# Minibinder variants against an archease domain-containing protein from Chloroflexota

Target, archease domain-containing protein (Chloroflexota): MSPLTSPNDFEVVDHTADWALRIYGSDLTQLLSNAAIGMASLMVQDIRQVPVHVERYLELEAYDAETLLVDWLTELAFWAEDEQLIFPEISLSDVTDTHLKASLKGSRVAELLKHIKAVTYHNLEIEKTERGLAATVVFDV
Starting binder, the first baseline: DFFDDDDDFDDDDREFLRALRREIRRKIRFRLRRLRGPSRERKRRVIEYLLAYVEYKIFRHKGPDSEVSRRMLRRFSRYIRDVFDD

The predicted pose of the binder on its target:
Amino acid sequence: MSPLTSPNDFEVVDHTADWALRIYGSDLTQLLSNAAIGMASLMVQDIRQVPVHVERYLELEAYDAETLLVDWLTELAFWAEDEQLIFPEISLSDVTDTHLKASLKGSRVAELLKHIKAVTYHNLEIEKTERGLAATVVFDV
Amino acid sequence: DFFDDDDDFDDDDREFLRALRREIRRKIRFRLRRLRGPSRERKRRVIEYLLAYVEYKIFRHKGPDSEVSRRMLRRFSRYIRDVFDD
Repeated sequence: MSPLTSPNDFEVVDHTADWALRIYGSDLTQLLSNAAIGMASLMVQDIRQVPVHVERYLELEAYDAETLLVDWLTELAFWAEDEQLIFPEISLSDVTDTHLKASLKGSRVAELLKHIKAVTYHNLEIEKTERGLAATVVFDV
Repeated sequence: DFFDDDDDFDDDDREFLRALRREIRRKIRFRLRRLRGPSRERKRRVIEYLLAYVEYKIFRHKGPDSEVSRRMLRRFSRYIRDVFDD
């Protein structure tokens, strides 16, 4: 089964020492979902091949939309590093600039292609565009 | 104490710092409950996450080029490292 997003929802931006993703979403919910799938796609060869065997739940409160995005990706990166869990299926609810709830479905993977040491705030700003929201997230790997 | 008596922080800055300290304590507690064992690398990742968050909050409050911002960053950097350094 294909992932929930298309290639237009994010793109890898080459960075000399780190990795970056340019992420688009029609609203904050889509931006958060596309960011999570984009980050997971850096860590595994084919996210479409990750089965669903494990469920996790997450609720976050944050100061603003940028910190919510960083906290969201940071929690997912921690699950990948600590438990080798990758979640191709994501259901977000109750999303505001400062809050989200998530149901995450996926599985343990045998190997991560990239080990994300940190999700950074480098030049992070969620921009309003004609097609919704966009952001560039820089990862320290 | 975290806010030295002779600090030049105004009331708004002091309130900001107290609120940020509370946020950091909550983030530490949340993260510690999820850590599996006392890995040096895991502690480093949590420290880096906390420092990045603090920097972001301070720079939005007073800007990156402010001497006030640099003082705030030094206080939080020491606080965070002390929590994990023991």

Every structure, contact and binding effect described here is a computed inference; none has been measured.

1. The first variant carries H to E at position 61, on the binder's helix 2. It ranks higher than the starting design and becomes the baseline. Neither H61 nor E61 holds a steady contact with the target, so the interface does not explain the gain. The edit swaps a residue that is mostly neutral for a negatively charged one at a site off the main contact surface, and the cause of the predicted improvement stays open.

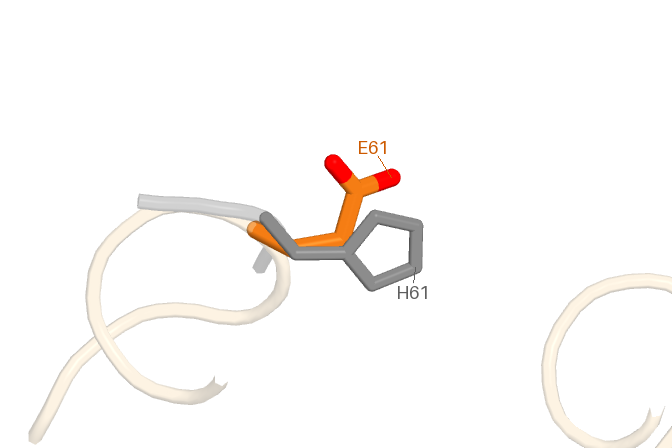
Close-up of the H61E edit, old side chain gray and new one orange; no target residue is close enough to be drawn in blue. In every panel, a dashed line is a polar contact in that particular model; a bond that most other predictions lack is treated as absent in the text.

2. Next comes Y to Q at position 49, in the middle of helix 2. This variant is a poorer predicted binder, and the baseline keeps its tyrosine. Y49 hydrogen-bonds to the target's D71 and packs against D71 and T74. Q49 still touches T74 and its side chain gains a hydrogen bond to the backbone of the target's V119, but the D71 contacts go. Elsewhere, binder R45 loses its packing on target F78, and binder Y56 its hydrogen bond to target D64. A likely reason is that glutamine lacks the aromatic ring that fills this spot.

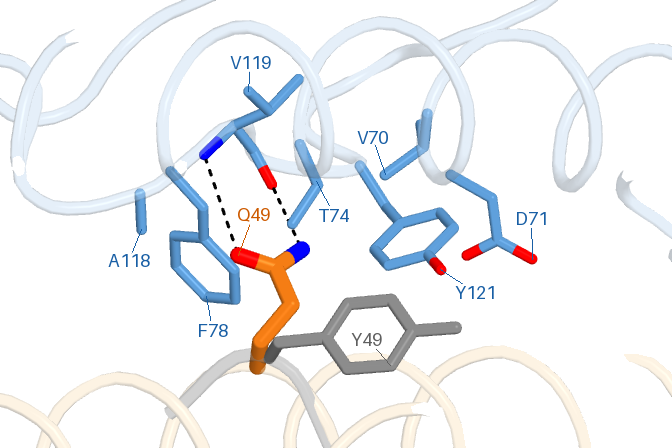
Close-up of the Y49Q edit with target residues V70, D71, T74, F78, A118, V119 and Y121.

3. At position 42, near the start of helix 2, the edit is R to M. Predicted binding is far stronger, and M42 joins the baseline. R42 forms a salt bridge with the target's D82 and packs against it. M42 gives up that charge pairing but lies against F78, E81 and D82 of the target. Binder R45 shifts too: its salt bridge moves from D82 to E81, and its side chain hydrogen-bonds to the backbone of target I116. The gain plausibly comes from placing a greasy side chain beside the aromatic F78, while R45 still supplies a positive charge nearby.

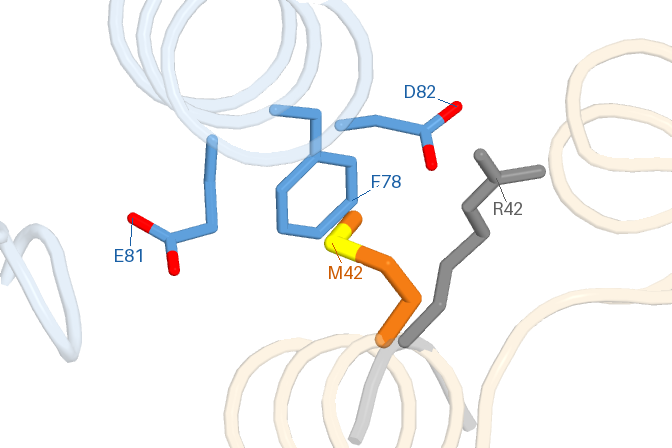
Close-up of the R42M edit with target residues F78, E81 and D82.

4. The edit here is F to N at position 59, on helix 2. It is predicted to be tolerated, ranking level with the baseline, which stays unchanged. Neither F59 nor N59 has a steady contact with the target, and the one difference is that binder R45 now also packs on target K117. Exchanging a large hydrophobic residue for a small polar one probably matters little because the site lies outside the contact surface.

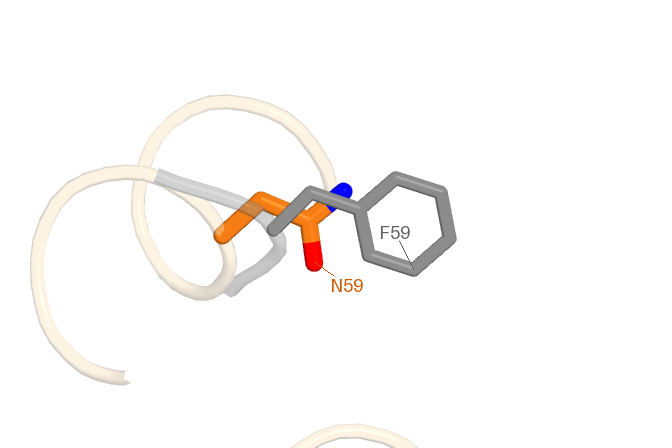
Close-up of the F59N edit; no target residue is close enough to be drawn.

5. Position 49 is edited again, this time Y to R. The variant is predicted to be severely damaging, and Y49 remains. On paper, a positive charge could pair with the target's D71, the residue Y49 hydrogen-bonds to. However, the model no longer settles on a dependable placement of the binder, so there are no new contacts to interpret. One cautious reading is that charge alone does not replace the tyrosine's aromatic bulk.

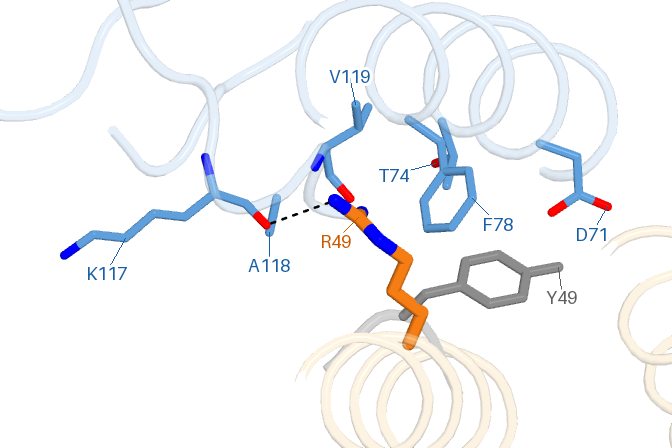
Close-up of the Y49R edit with target residues D71, T74, F78, K117, A118 and V119.

6. This variant takes the new methionine at position 42 and changes it, M to E. It ranks far lower, so M42 is kept. E42 still packs on the target's D82 but no longer on F78 or E81, and its negative charge sits close to that of D82. Binder R45 swings back to a salt bridge with D82, losing its links to E81 and to the I116 backbone. Repulsion between like charges is the probable cause, since this part of the target is rich in acidic residues.

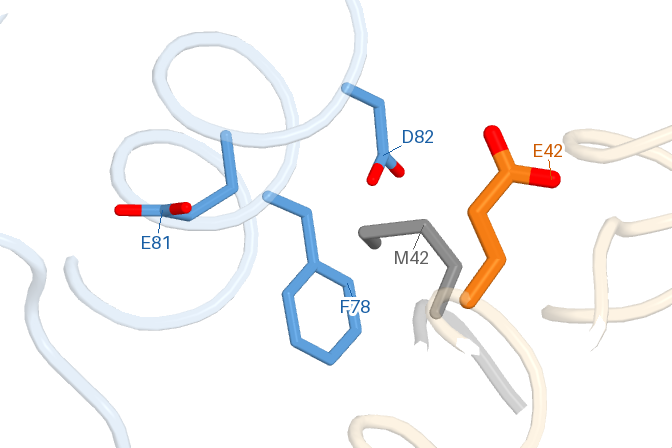
Close-up of the M42E edit with target residues F78, E81 and D82.

7. Y to G at position 49 removes the side chain altogether. The result is a much poorer predicted binder, and the baseline stands. G49 has no steady contact with the target, so both the hydrogen bond to D71 and the packing on D71 and T74 vanish. Binder Y53 gains packing on target Y121, while binder Y56 loses its hydrogen bond to target D64. The simplest inference is that the glycine leaves a gap where the tyrosine ring had been.

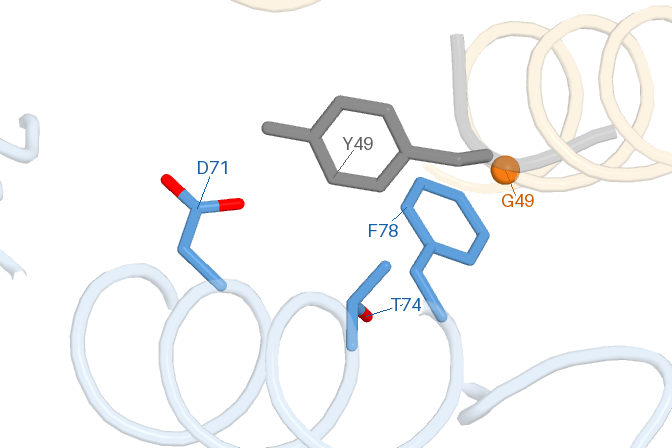
Close-up of the Y49G edit with target residues D71, T74 and F78.

8. A conservative edit follows, M to L at position 42. Predicted binding is weaker, and methionine stays. Both side chains are hydrophobic, and both pack on the target's F78, E81 and D82. The listed differences are at binder R45, which trades packing on target F78 for packing on target K117. Those contacts do not clearly account for the drop; the branched leucine may simply fit less well than the longer, more flexible methionine.

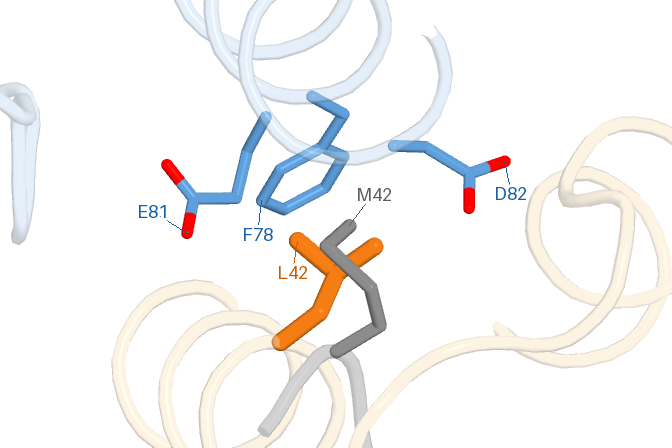
Close-up of the M42L edit with target residues F78, E81 and D82.

9. At position 56, towards the later part of helix 2, Y is edited to K. This is predicted to be strongly damaging, and the baseline does not move. Y56 hydrogen-bonds to the target's D64 and packs against T67 and Y121. Lysine could in principle pair with D64, yet the model finds no reliable arrangement for the complex, leaving no contacts to compare. Loss of the aromatic ring that lies against T67 and Y121 is a reasonable suspect.

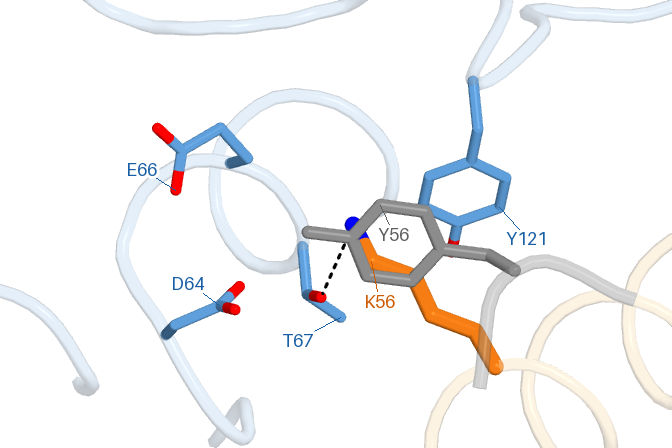
Close-up of the Y56K edit with target residues D64, E66, T67 and Y121.

10. R to Y at position 60, also on helix 2, is the next edit. The variant ranks about level with the baseline, and R60 is retained. The arginine makes only marginal contact with the target's D64, whereas Y60 packs on Y63. Around it, binder R34 gains a side-chain hydrogen bond to the backbone of target E75, and R45 exchanges packing on F78 for packing on K117. The new aromatic contact brings no clear predicted benefit, perhaps because it sits at the margin of the interface.

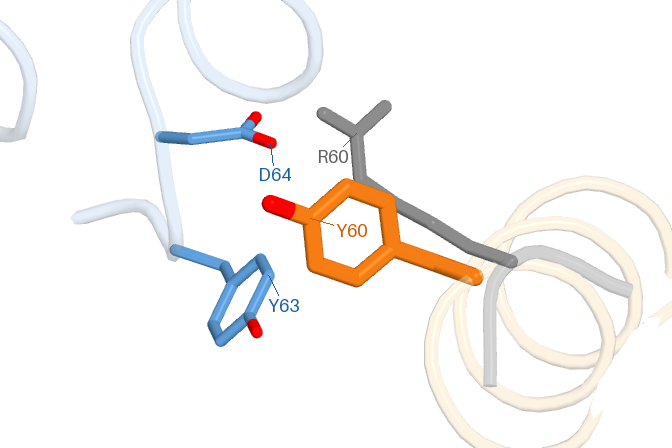
Close-up of the R60Y edit with target residues Y63 and D64.

11. Y to A at position 53 trims another helix 2 tyrosine. Predicted binding is far weaker, and Y53 stays. The tyrosine packs on the target's T67; the alanine loses that contact and only grazes Y121. Binder R31 picks up packing on target E75, and R45 swaps F78 for K117, but neither change makes up the difference. Alanine is probably too small to cover the surface that the ring covers.

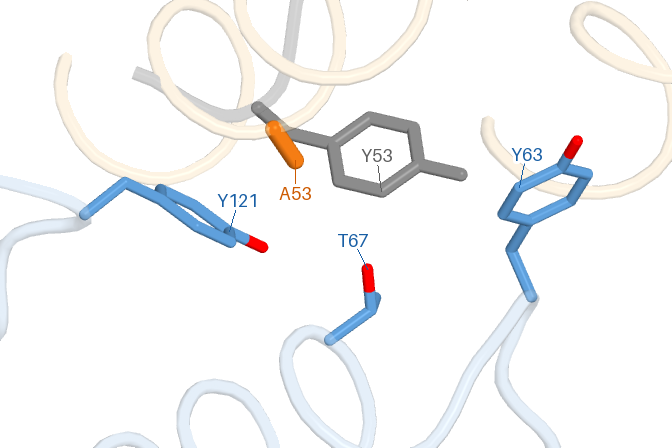
Close-up of the Y53A edit with target residues Y63, T67 and Y121.

12. The edit at position 57 of helix 2 is K to R. It is predicted to be advantageous, and R57 enters the baseline. Both side chains are positively charged and both pack on the target's Y63; the only other listed change is that binder R45 adds packing on target K117. The contacts therefore say little about the gain. Arginine's larger, flatter charged group may cover the tyrosine better, but that is a tentative inference.

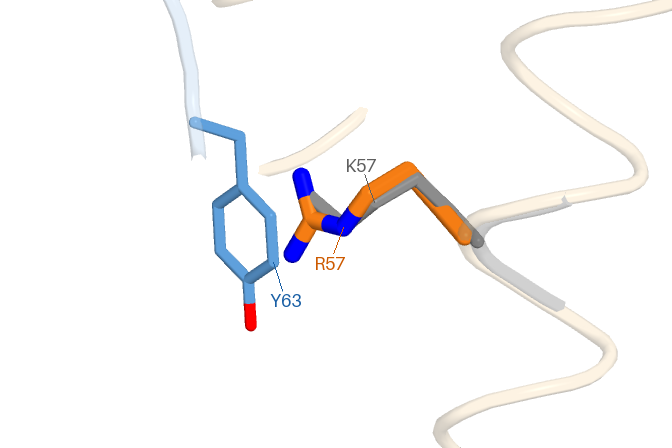
Close-up of the K57R edit with target residue Y63.

13. R to K at position 75 lies on helix 3. The variant is predicted to perform on a par with the baseline, which is left as it was. Neither residue has a steady contact with the target. Since the edit also preserves the positive charge, a neutral outcome is unsurprising.

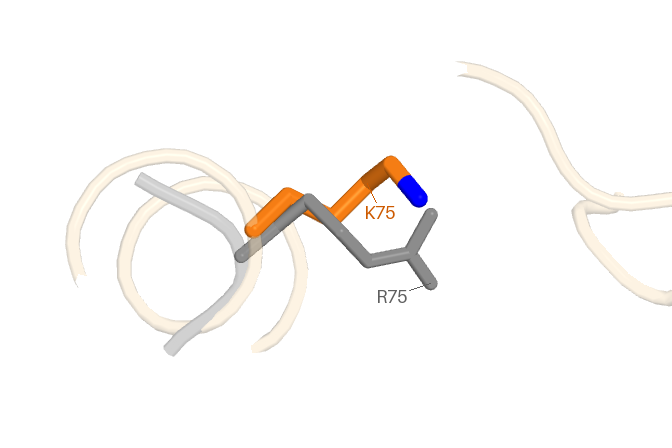
Close-up of the R75K edit; no target residue is close enough to be drawn.

14. At position 45 on helix 2, R is edited to F. The variant ranks lower, and the arginine is kept. R45 packs on the target's F78, E81 and K117, forms a salt bridge with E81, and hydrogen-bonds through its side chain to the I116 backbone. F45 packs on T74, A77, F78 and K117, but cannot form the salt bridge or that side-chain hydrogen bond. Binder R31 also loses its salt bridge with D71, and L35 moves from D82 to F78. The added hydrophobic contact apparently does not repay the lost polar and charged ones.

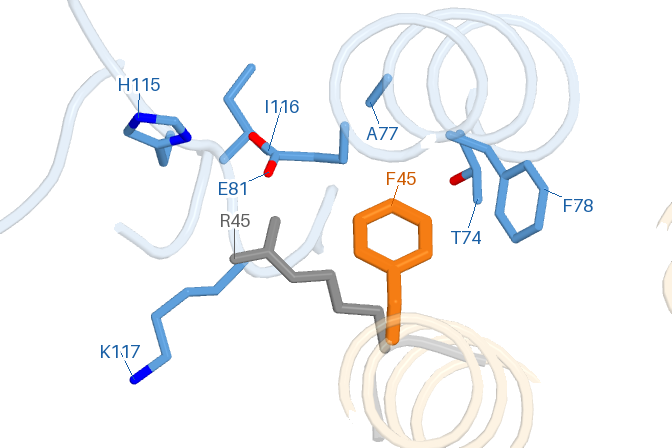
Close-up of the R45F edit with target residues T74, A77, F78, E81, H115, I116 and K117.

15. R to Y at position 57 tests an aromatic residue in place of the arginine. It is a poorer predicted binder, so R57 holds its place. Y57 still packs on the target's Y63, and binder E61 now packs on and hydrogen-bonds to Y63 as well, while R31 gains packing on E75. More listed contacts thus accompany a worse result. Losing a positive charge near an acidic target surface is one possible reason.

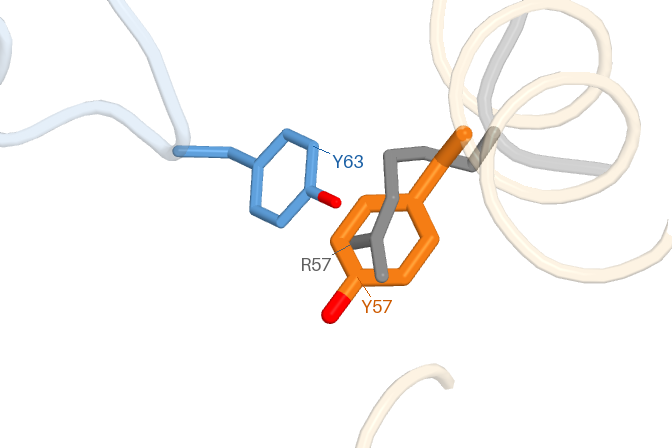
Close-up of the R57Y edit with target residue Y63.

16. Position 60 returns with R to K. This edit is neutral by prediction, and the baseline keeps R60. K60 forms a salt bridge with the target's D64, which the arginine only brushes. That the extra pairing yields no clear gain suggests it adds little, perhaps because such a contact is exposed to water.

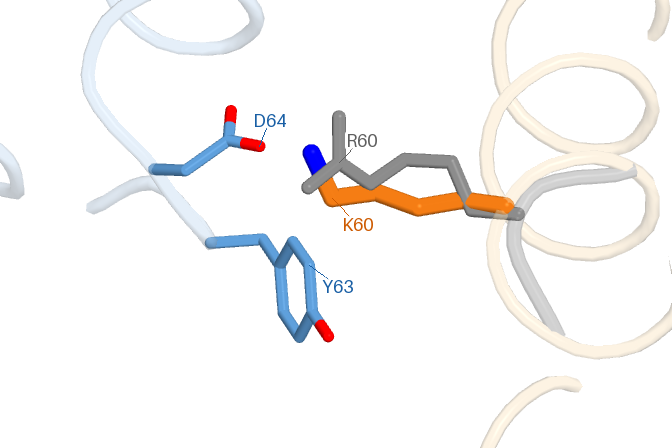
Close-up of the R60K edit with target residues Y63 and D64.

17. V to T at position 46, on helix 2, makes a small hydrophobic residue more polar. Predicted binding is essentially unchanged, and V46 remains. The valine packs on the target's F78, whereas T46 hardly reaches it. Binder F30 also loses packing on L58, and R31 its salt bridge with D71. The similar size of the two side chains may help explain the tolerance, though the lost contacts would have suggested some cost.

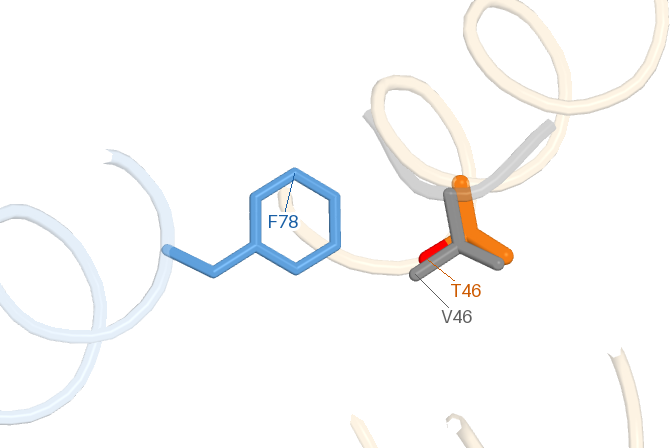
Close-up of the V46T edit with target residue F78.

18. On helix 1, R is edited to F at position 34. The variant ranks about equal to the baseline, and R34 is retained. R34 makes a salt bridge with the target's E75 and packs on W79. F34 gives up both and packs on F78 and D82 instead, while binder L35 loses its packing on D82. New hydrophobic contact may roughly offset the missing charge pair.

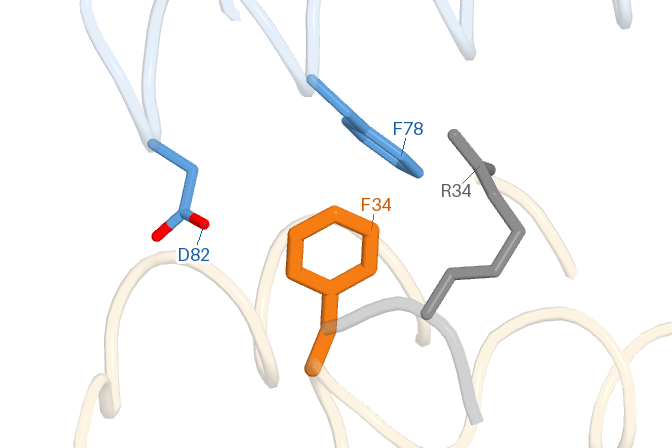
Close-up of the R34F edit with target residues F78 and D82, the old binder laid onto the new pose.

The overall best design is the starting binder with H61E, R42M and K57R. It is predicted to bind far more strongly than the start.

Final binder: DFFDDDDDFDDDDREFLRALRREIRRKIRFRLRRLRGPSREMKRRVIEYLLAYVEYRIFREKGPDSEVSRRMLRRFSRYIRDVFDD

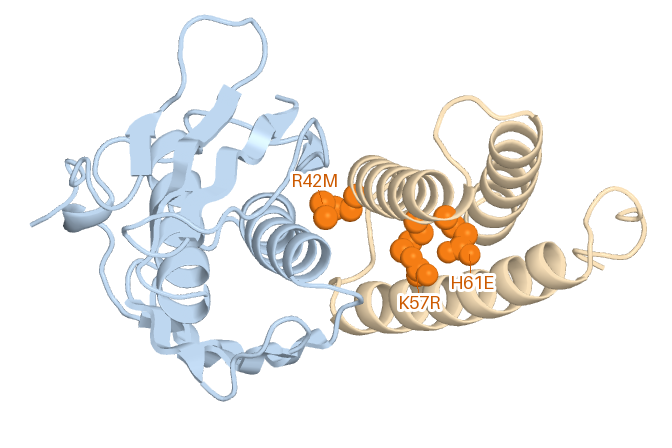
The whole final complex, target pale blue and binder pale orange, with the side chains that differ from the start as orange spheres.

## What this target wants from a binder

The predictions favor a helix 2 that presents tyrosines at positions 49, 53 and 56. They lie against the target's D71 and T74, T67, and D64 with Y121, respectively. Every replacement tried there lowers the ranking, whether smaller, polar or charged, although each of positions 53 and 56 was tested only once.

Position 42 favors methionine beside the target's F78, E81 and D82. Leucine and the original arginine rank lower, and glutamate, which adds negative charge to an acidic patch, should be avoided. Next to it, position 45 favors arginine over phenylalanine, consistent with a role for its salt bridge to E81. Position 57 favors arginine over both lysine and tyrosine against Y63, for reasons the contacts leave unclear.

Positions 34, 46 and 60 tolerate the edits tried, so a visible contact there is no guarantee of a predicted benefit. Positions 59 and 75, away from the target, are also tolerant, yet H61E helps without a steady contact. Binder residues K27, F30 and R31 also face the target, but were never varied, so their importance remains untested.